A tryptophan on a surface loop, with its broad aromatic ring, is the most distinctive residue of this site on a phosphotyrosine protein phosphatase I domain-containing protein from Eubacteriales. The binder was a helical miniprotein of 75 residues. All structures and binding outcomes here came from computation, and none was measured.

Target sequence: MRIVFVCTGNTCRSPMAEGLARGILGADIQVESAGLAAWEGEPAAAQAVQVLKEKGIDLTSHQARLARREILASADWIIPMTGAHEVQLKGAFPEFAAKIKRLGRWAGDGKDQDIPDPWGGSVERYRRCAEDMEALLHKVKASLEGRH

Starting binder: SEEHDKRLGALIIEAQRLRKRALELSEEYRRDPAKARARRQERFAAVIKLNFAGDVAGLERLIAETKAELERVEQ

Computed backbone of the complex, before any changes:
């Protein structure tokens, strides 16, 4: 199974989601990320690197990628961070609509919560963002273990 | 097609690289880096729109235009 997390810049939310998911979902699941407005090669935000380092996850080698058709086509699931990202993805890539599922819906939470943008905020804002995504990813893990 | 998607991806990467270089060599960038950040966003927006459209020809035109811009700046 191959999963691609999508946010805007691929420097804050989706790199953190990628790093967290790699640790939580296990080695059988290939995890990547991209951004709808990413500048190719940009590093993860320093705050994102710091927060995940506190969790034993190294983001220092992250390089941002634009959400290109070749990346999205290879994914089994495309996981936007927000409803706005979901609408943008489905509008730009209607051929992939069936595999686009917002993180909150993928977690089976009943509430389709958006992951707030931590951009321009403190390390603490990034930490809360990571905690929110981590909680949802644990629910995804539990759901996947219950499937046939 | 897979070949089309790979071609598109290669053009996106080249377009962003060239547009970044053109900005960095511009008189505007040297004079006012903060204002130049806004122009970076403009150049970036063009590539994003062409990516969404899957517009290979548009990316090729943008690359050619950017190469011409670079020639004028480096002269």
């Amino acid at each position: 199974m191959r999963i691609v997390f999508v946010c805007t810049g691929n420097t804050c939310r989706s790199p953190m989601a990628e790093g967290l998911a790699r640790g939580i979902l296990g080695a059988d699941i290939q995890v990547e990320s991209a951004g709808l407005a990413a500048w190719e090669g940009e590093p993860a935000a320093a705050q994102a690197v710091q927060v995940l380092k506190e969790k034993g996850i190294d983001l220092t080698s992250h390089q941002a990628r634009l959400a290109r058709r070749e990346i999205l086509a290879s994914a089994d699931w495309i996981i936007p961070m927000t409803g706005a990202h979901e609408v943008q993805l489905k509008g730009a890539f209607p051929e992939f609509a069936a595999k686009i599922k917002r993180l909150g819906r993928w977690a089976g939470d009943g509430k389709d919560q958006d992951i707030p943008d931590p951009w321009g905020g403190s390390v603490e804002r990034y930490r809360r963002c990571a905690e929110d995504m981590e909680a949802l990813l644990h629910k995804v893990k539990a759901s996947l273990e219950g499937r046939h | 097609s897979e070949e089309h998607d790979k071609r598109l991806g290669a053009l996106i990467i080249e377009a962003q690289r060239l547009r970044k270089r053109a900005l960095e060599l511009s008189e505007e960038y040297r004079r006012d880096p903060a204002k130049a950040r806004a122009r970076r966003q403009e150049r970036f927006a063009a590539v994003i729109k062409l990516n969404f459209a899957g517009d290979v020809a548009g990316l090729e035109r943008l690359i050619a235009e950017t190469k011409a811009e670079l020639e004028r700046v480096e002269q």

The binder met the target through its first and third helices. Each design below was made from the working design, meaning the best so far, and compared with it. Substituted residues always belong to the binder, and the partners they touch belong to the target.

## Design 1: Asp5Gly, Lys6Glu, Phe44Leu, Ile48Phe

In the first helix, Asp5 lay against the target's Arg69 and Glu70, and Lys6 grazed Glu70. In the third, Phe44 covered Ala37, Ala38 and Trp39, and Ile48 touched Ala37. The predicted advantage went to the working design. The variant had no reliable placement, and no single substitution could be blamed.

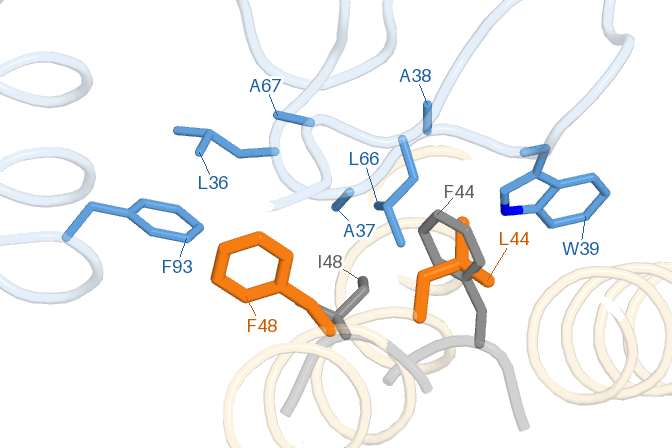
Ile48Phe and Phe44Leu near the target's Ala37, Ala38 and Trp39, with old side chains gray, new ones orange and target residues blue. Dashes in these pictures mark polar contacts in a single prediction; a bond that most other predictions lack is treated as absent in the text.

## Design 2: Asp5Glu, Ile12Leu, Lys20Glu, Ala53Ser

Asp5 and, faintly, Ala53 met the target's Arg69, while Ile12 rested on Leu66 and Arg68, and Lys20 on Trp39. The substitutions reduced predicted engagement, leaving no dependable pose. Reversing a charge beside Trp39 may have contributed, but was not tested alone.

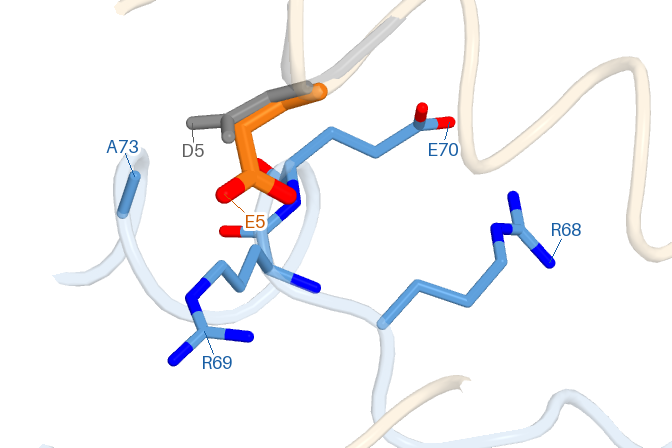
Asp5Glu near the target's Arg69 and Glu70, with the variant laid onto the earlier pose.

## Design 3: Ile13Thr

Ile13, in the first helix, leaned on the target's Glu40 and Arg68. With threonine, the binder was predicted to bind less readily, and its position became uncertain. Charged side chains have nonpolar stems, which the smaller, more polar threonine probably covered less well.

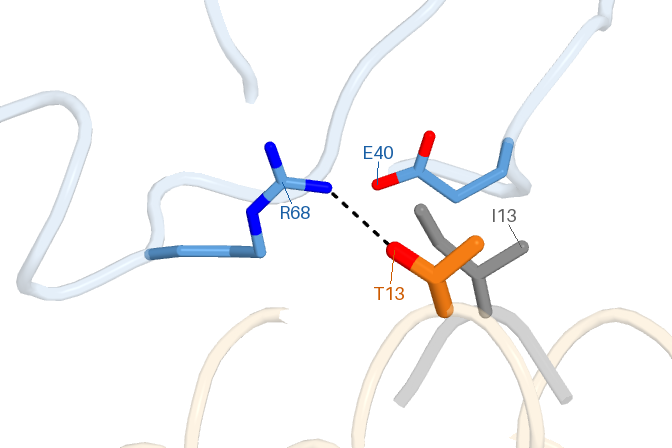
Ile13Thr between the target's Glu40 and Arg68.

## Design 4: Phe52Val

Phe52, in the third helix, touched the target's Leu36, Ala92 and Phe93, and its backbone hydrogen-bonded to Arg69. Predicted affinity was retained, and the working design stayed. Valine kept the backbone bond and the Ala92 contact, suggesting that the ring's extra reach was dispensable.

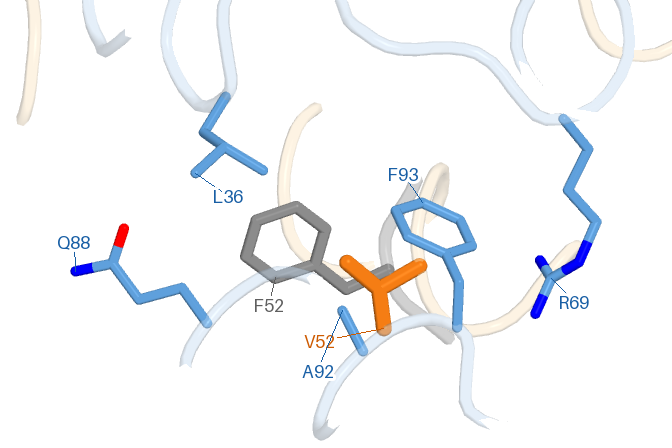
Phe52Val among the target's Leu36, Ala92 and Phe93.

## Design 5: Lys6Arg

Lys6 only brushed the target's Glu70. The comparison was a predicted tie, so lysine stayed. Arginine kept the charge and was just as peripheral.

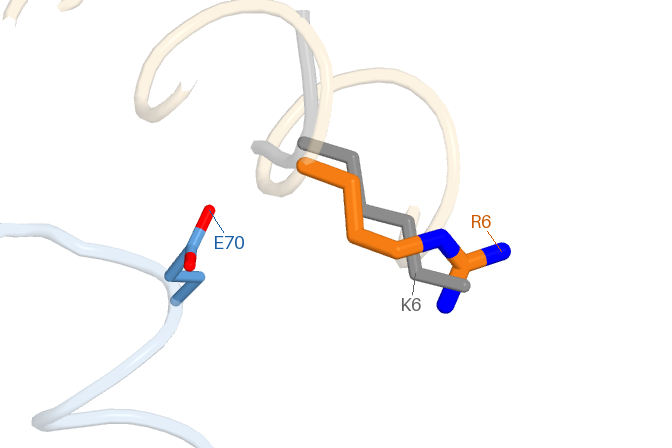
Lys6Arg beside the target's Glu70.

## Design 6: Phe44Val

Phe44 spread across the target's loop from Ala37 to Trp39. Valine reduced predicted engagement, and no credible pose emerged. It presumably gave up the ring's coverage while offering nothing in exchange.

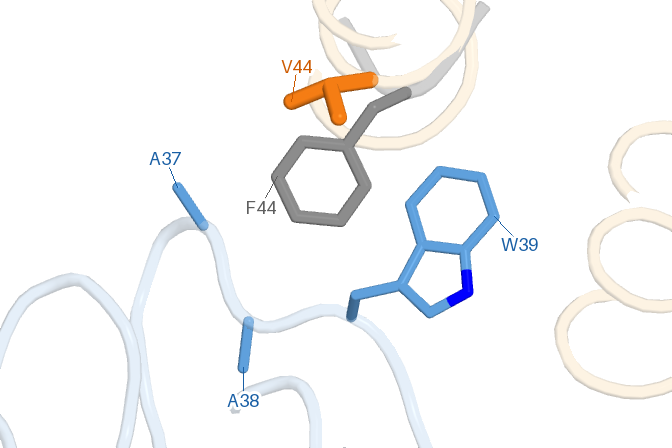
Phe44Val near the target's Ala37, Ala38 and Trp39, with the variant laid onto the earlier pose.

## Design 7: Phe52Leu

Phe52 sat against the target's Leu36, Ala92 and Phe93. With leucine, the binder was expected to bind less readily and could not be placed reliably. Since both the larger phenylalanine and the smaller valine were tolerated, size was no explanation, and the contacts offered no other.

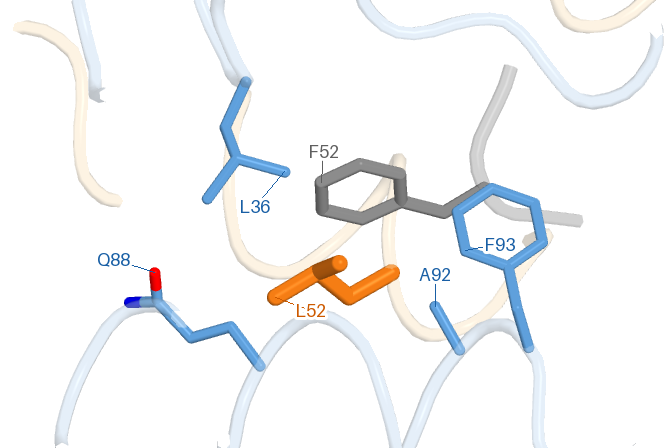
Phe52Leu near the target's Leu36, Gln88, Ala92 and Phe93.

## Design 8: Leu8Asp, Ile13Thr, Gln16Met, Ile48Leu

Leu8 skimmed the target's Arg69, Ile13 touched Glu40 and Arg68, and Ile48 touched Ala37. Gln16, in the first helix, hydrogen-bonded to the backbone of Ala38 and Glu40. Predicted affinity was diminished, with no settled pose. Ile13Thr had done that alone, so little could be learned about its companions.

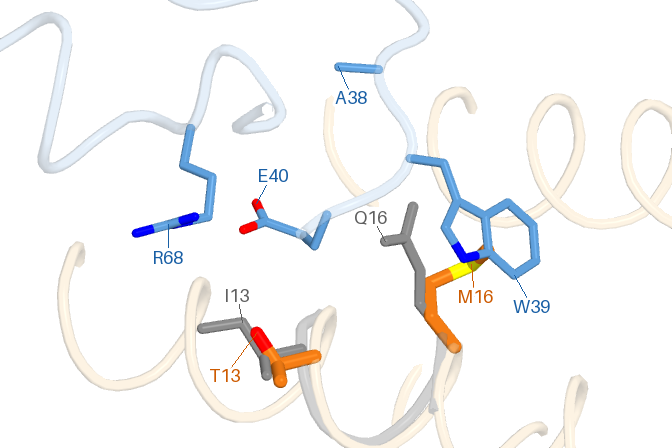
Gln16Met and Ile13Thr near the target's Ala38, Glu40 and Arg68, with the variant laid onto the earlier pose.

## Design 9: Lys6Phe, Leu8Glu, Arg40Leu, Asn51Arg

Lys6 and Leu8 were peripheral. In the third helix, the binder's Arg40 lay on the target's Trp39 and formed a salt bridge with Glu42, while Asn51 touched Leu66 and hydrogen-bonded to the backbone of Ala67. The prediction favored the working design, and the variant's placement was unreliable. Losing the salt bridge, or adding a positive charge near the target's Arg68 and Arg69, could have been responsible.

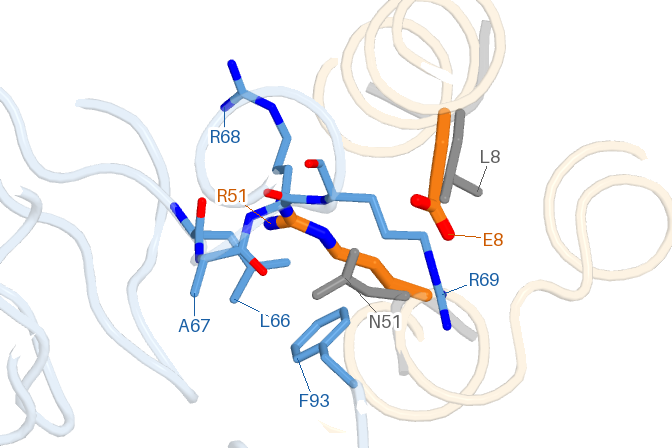
Asn51Arg and Leu8Glu near the target's Leu66 to Arg69, with the variant laid onto the earlier pose.

## Design 10: Asp5His

Asp5 rested against the target's Arg69 and Glu70. With histidine, predicted engagement was comparable, and the working design was kept. Both contacts persisted, so a negative charge seemed unnecessary here in this pose.

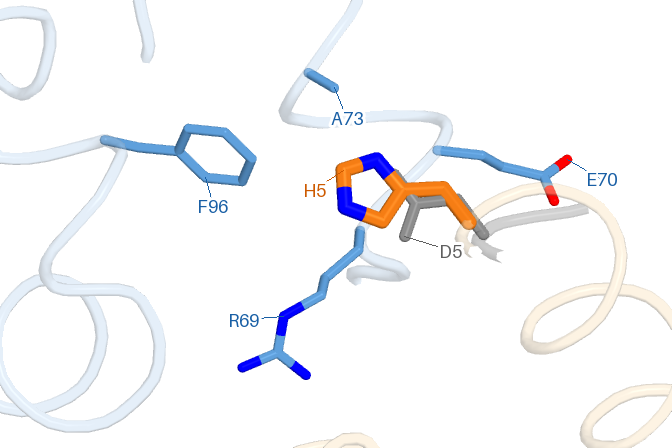
Asp5His beside the target's Arg69 and Glu70.

## Design 11: Ile12Tyr

Ile12 nestled against the target's Leu66 and Arg68. The tyrosine variant was predicted to bind less readily and lacked a trustworthy pose. Its long, rigid ring may have crowded the space between helix and target.

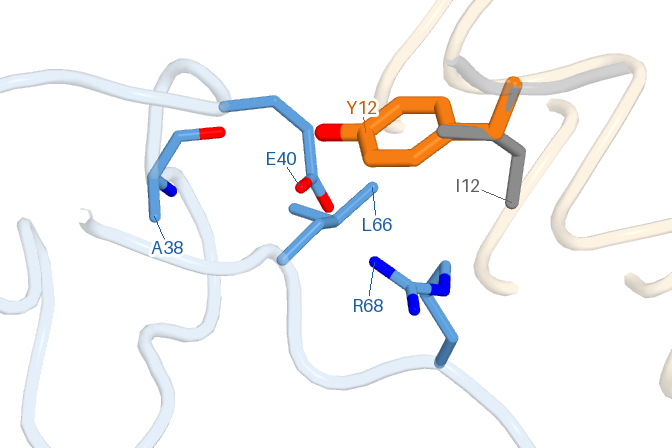
Ile12Tyr near the target's Leu66 and Arg68, with the variant laid onto the earlier pose.

## Design 12: Ile48Phe

Ile48 touched the target's Ala37. Predicted affinity fell below the working design's, and the pose became uncertain. The ring was probably too bulky so close to the loop, which could also have accounted for design 1.

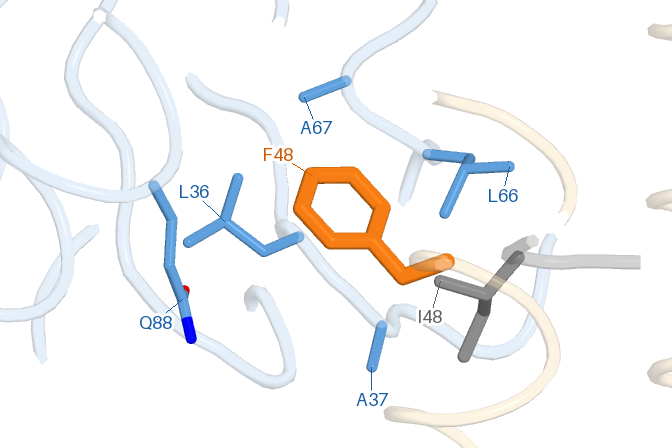
Ile48Phe near the target's Leu36, Ala37 and Leu66.

## Design 13: Asn51Glu

Asn51 touched the target's Leu66 and hydrogen-bonded to the backbone of Ala67, while its own backbone bonded to Arg69. The working design held the predicted advantage. No convincing pose remained, perhaps because glutamate is longer and cannot donate a hydrogen bond as asparagine's amide can.

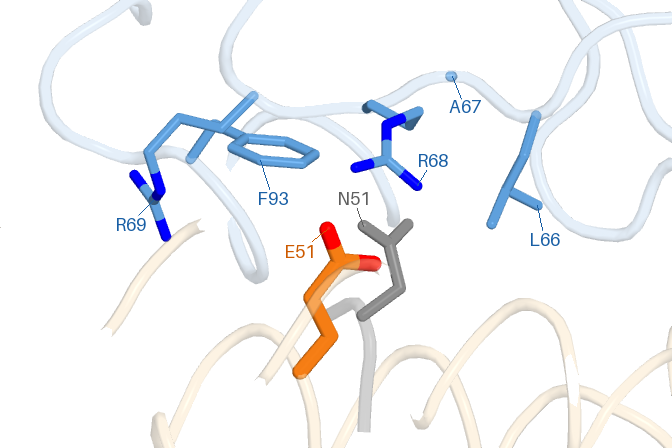
Asn51Glu near the target's Leu66, Ala67 and Arg69.

## Design 14: Ile12Leu, Phe44Leu, Ile48Met, Gly54Ser

Ile12 met the target's Leu66 and Arg68, Phe44 and Ile48 met the loop around Ala37, and Gly54, in a binder loop, grazed Arg69. Predicted engagement dropped, with no clear placement. Even conservative swaps alter shape, though their individual effects could not be separated.

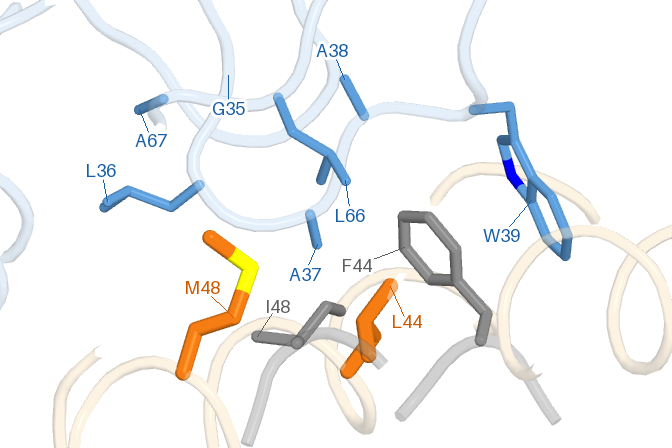
Ile48Met and Phe44Leu near the target's Leu36 to Trp39.

## Design 15: Phe44Asn

Phe44 lay over the target's Ala37, Ala38 and Trp39. With asparagine, the binder was predicted to bind more readily, and this became the working design. Asn44 hydrogen-bonded to the backbone of Ala37 and Ala38 while still touching Trp39, and the binder's Arg37 reached the target's Trp119. Exposed loop backbone offers polar partners, which likely explains why a small amide helped where valine had not.

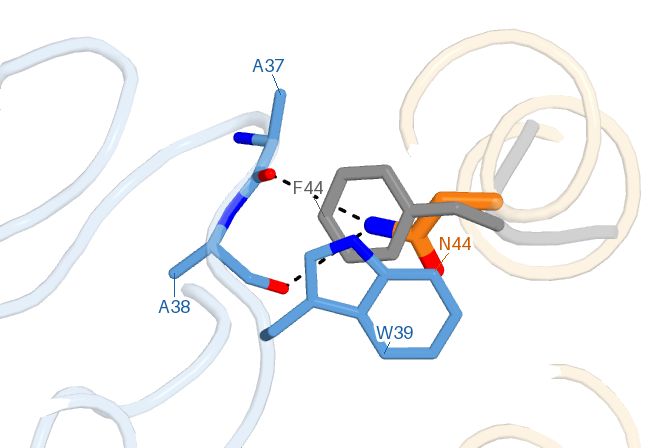
Phe44Asn beside the target's Ala37, Ala38 and Trp39.

## Design 16: Gly9Glu, Gln41Glu, Arg43Phe, Phe52Val

Gly9, in the first helix, scarcely reached the target's Arg68. Gln41 and Arg43, in the third, had no consistent partner, and Phe52 had started out against Leu36, Ala92 and Phe93. Predicted affinity improved greatly, and all the substitutions were carried forward.

The binder shifted on the target. Glu9 formed a salt bridge with Arg68 and a hydrogen bond to the backbone of Arg69, Glu41 met Trp119, Phe43 met Trp39, and Val52 settled against Gln88 and Gly91. Elsewhere, the binder's Asp5 gained a salt bridge with Arg69 and Arg19 reached Trp39, while Ile12 left Arg68 and Ile13 left Glu40. Complementary charge and fuller cover of the tryptophans plausibly helped, but this design could not apportion the credit.

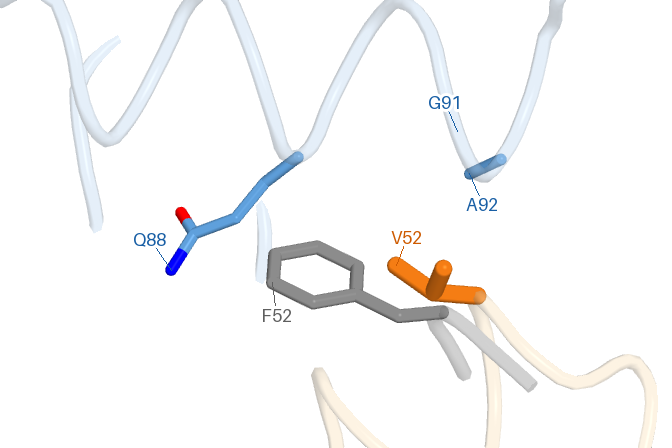
Phe52Val near the target's Gln88, Gly91 and Ala92, with the old binder laid onto the new pose.

## Design 17: Val52Phe

Val52 sat against the target's helix at Gln88 and Gly91. Restoring phenylalanine gave the working design the predicted edge. The ring touched the same residues, but the binder's Glu9 lost its bond to the Arg69 backbone and came close to the like-charged Glu70. The extra bulk apparently nudged the whole binder, so a choice that had been neutral in design 4 mattered in the new pose.

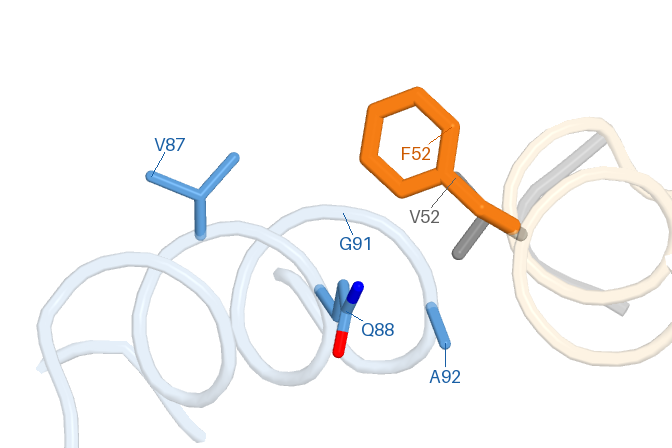
Val52Phe near the target's Gln88, Gly91 and Ala92.

## Design 18: Asp5Glu, Gln16Phe, Arg19Lys, Phe43Val

Asp5 paired with the target's Arg69. Gln16 now hydrogen-bonded to the backbone of Ala37 and Ala38 and, like Arg19 and Phe43, touched Trp39. Predicted engagement fell below the working design's.

Glu5 kept the salt bridge but approached the target's Glu95, and Phe16 lay on Ala37 and Trp39 without hydrogen bonds. Lys19 and Val43 hardly reached Trp39, although Leu23 now did, and Glu41 lost Trp119. Weaker cover of the tryptophans and charge repulsion were both possible causes.

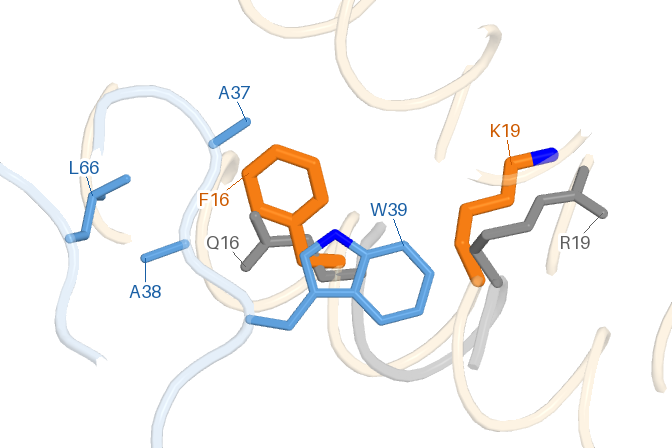
Gln16Phe and Arg19Lys near the target's Ala37, Ala38 and Trp39.

## Design 19: Gln16Ala

Gln16 touched the target's Trp39 and bonded to the backbone of Ala37 and Ala38. With alanine, the binder was predicted to bind more readily, and the substitution was kept. Ala16 still touched Trp39, Glu9 and Ile13 gained Leu66, and Ile13 regained Glu40, although Glu9 lost its salt bridge with Arg68. The small side chain probably let the helix sit more snugly, outweighing the lost polar contacts.

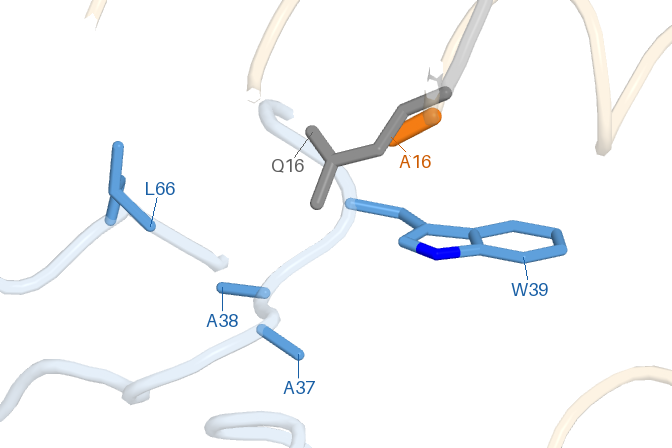
Gln16Ala near the target's Ala37, Trp39 and Leu66.

## What the target wants

Design 19 was the best overall, with a confidently modelled interface and far better predicted binding than the start. It carried Gly9Glu, Gln16Ala, Gln41Glu, Arg43Phe, Phe44Asn and Phe52Val.

Final binder: SEEHDKRLEALIIEAARLRKRALELSEEYRRDPAKARARREEFNAAVIKLNVAGDVAGLERLIAETKAELERVEQ

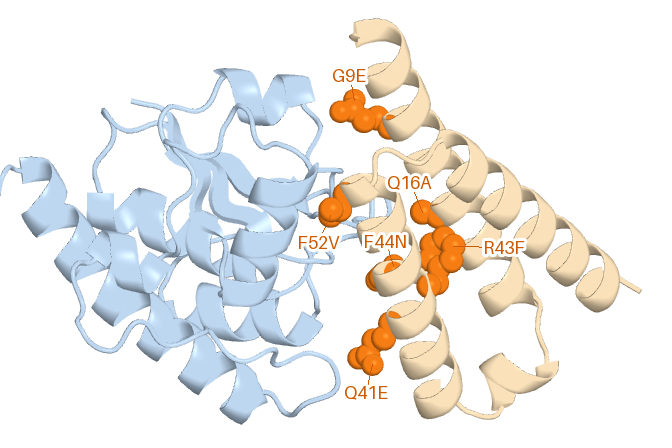
The final complex, with the target pale blue, the binder pale orange and side chains that differ from the start as orange spheres.

The predictions favored surrounding the target's Trp39, using a small residue at binder position 16, an aromatic ring at 43 and the long side chains of Arg19, Lys20, Leu23 and Arg40. The binder's Arg40 also paired with Glu42 and joined Arg37 and Glu41 against Trp119. Position 44 was best served by a small amide, which in the final model touched Ala37 and hydrogen-bonded to Trp39.

Near the target's Leu66, Arg68 and Arg69, the favored binder had isoleucines at 12 and 13 and acidic residues at 5 and 9, though neither acid was shown to help by itself. It kept isoleucine at 48 against Leu36, Ala37 and Gln88, and a compact valine at 52 against Gln88 and Gly91.

In the starting pose, the predictions disfavored aromatic rings at 12 and 48, threonine at 13, valine at 44, glutamate at 51 and leucine at 52. In the later pose, they disfavored phenylalanine at 52 and hinted that acidic side chains should keep clear of the target's Glu70 and Glu95.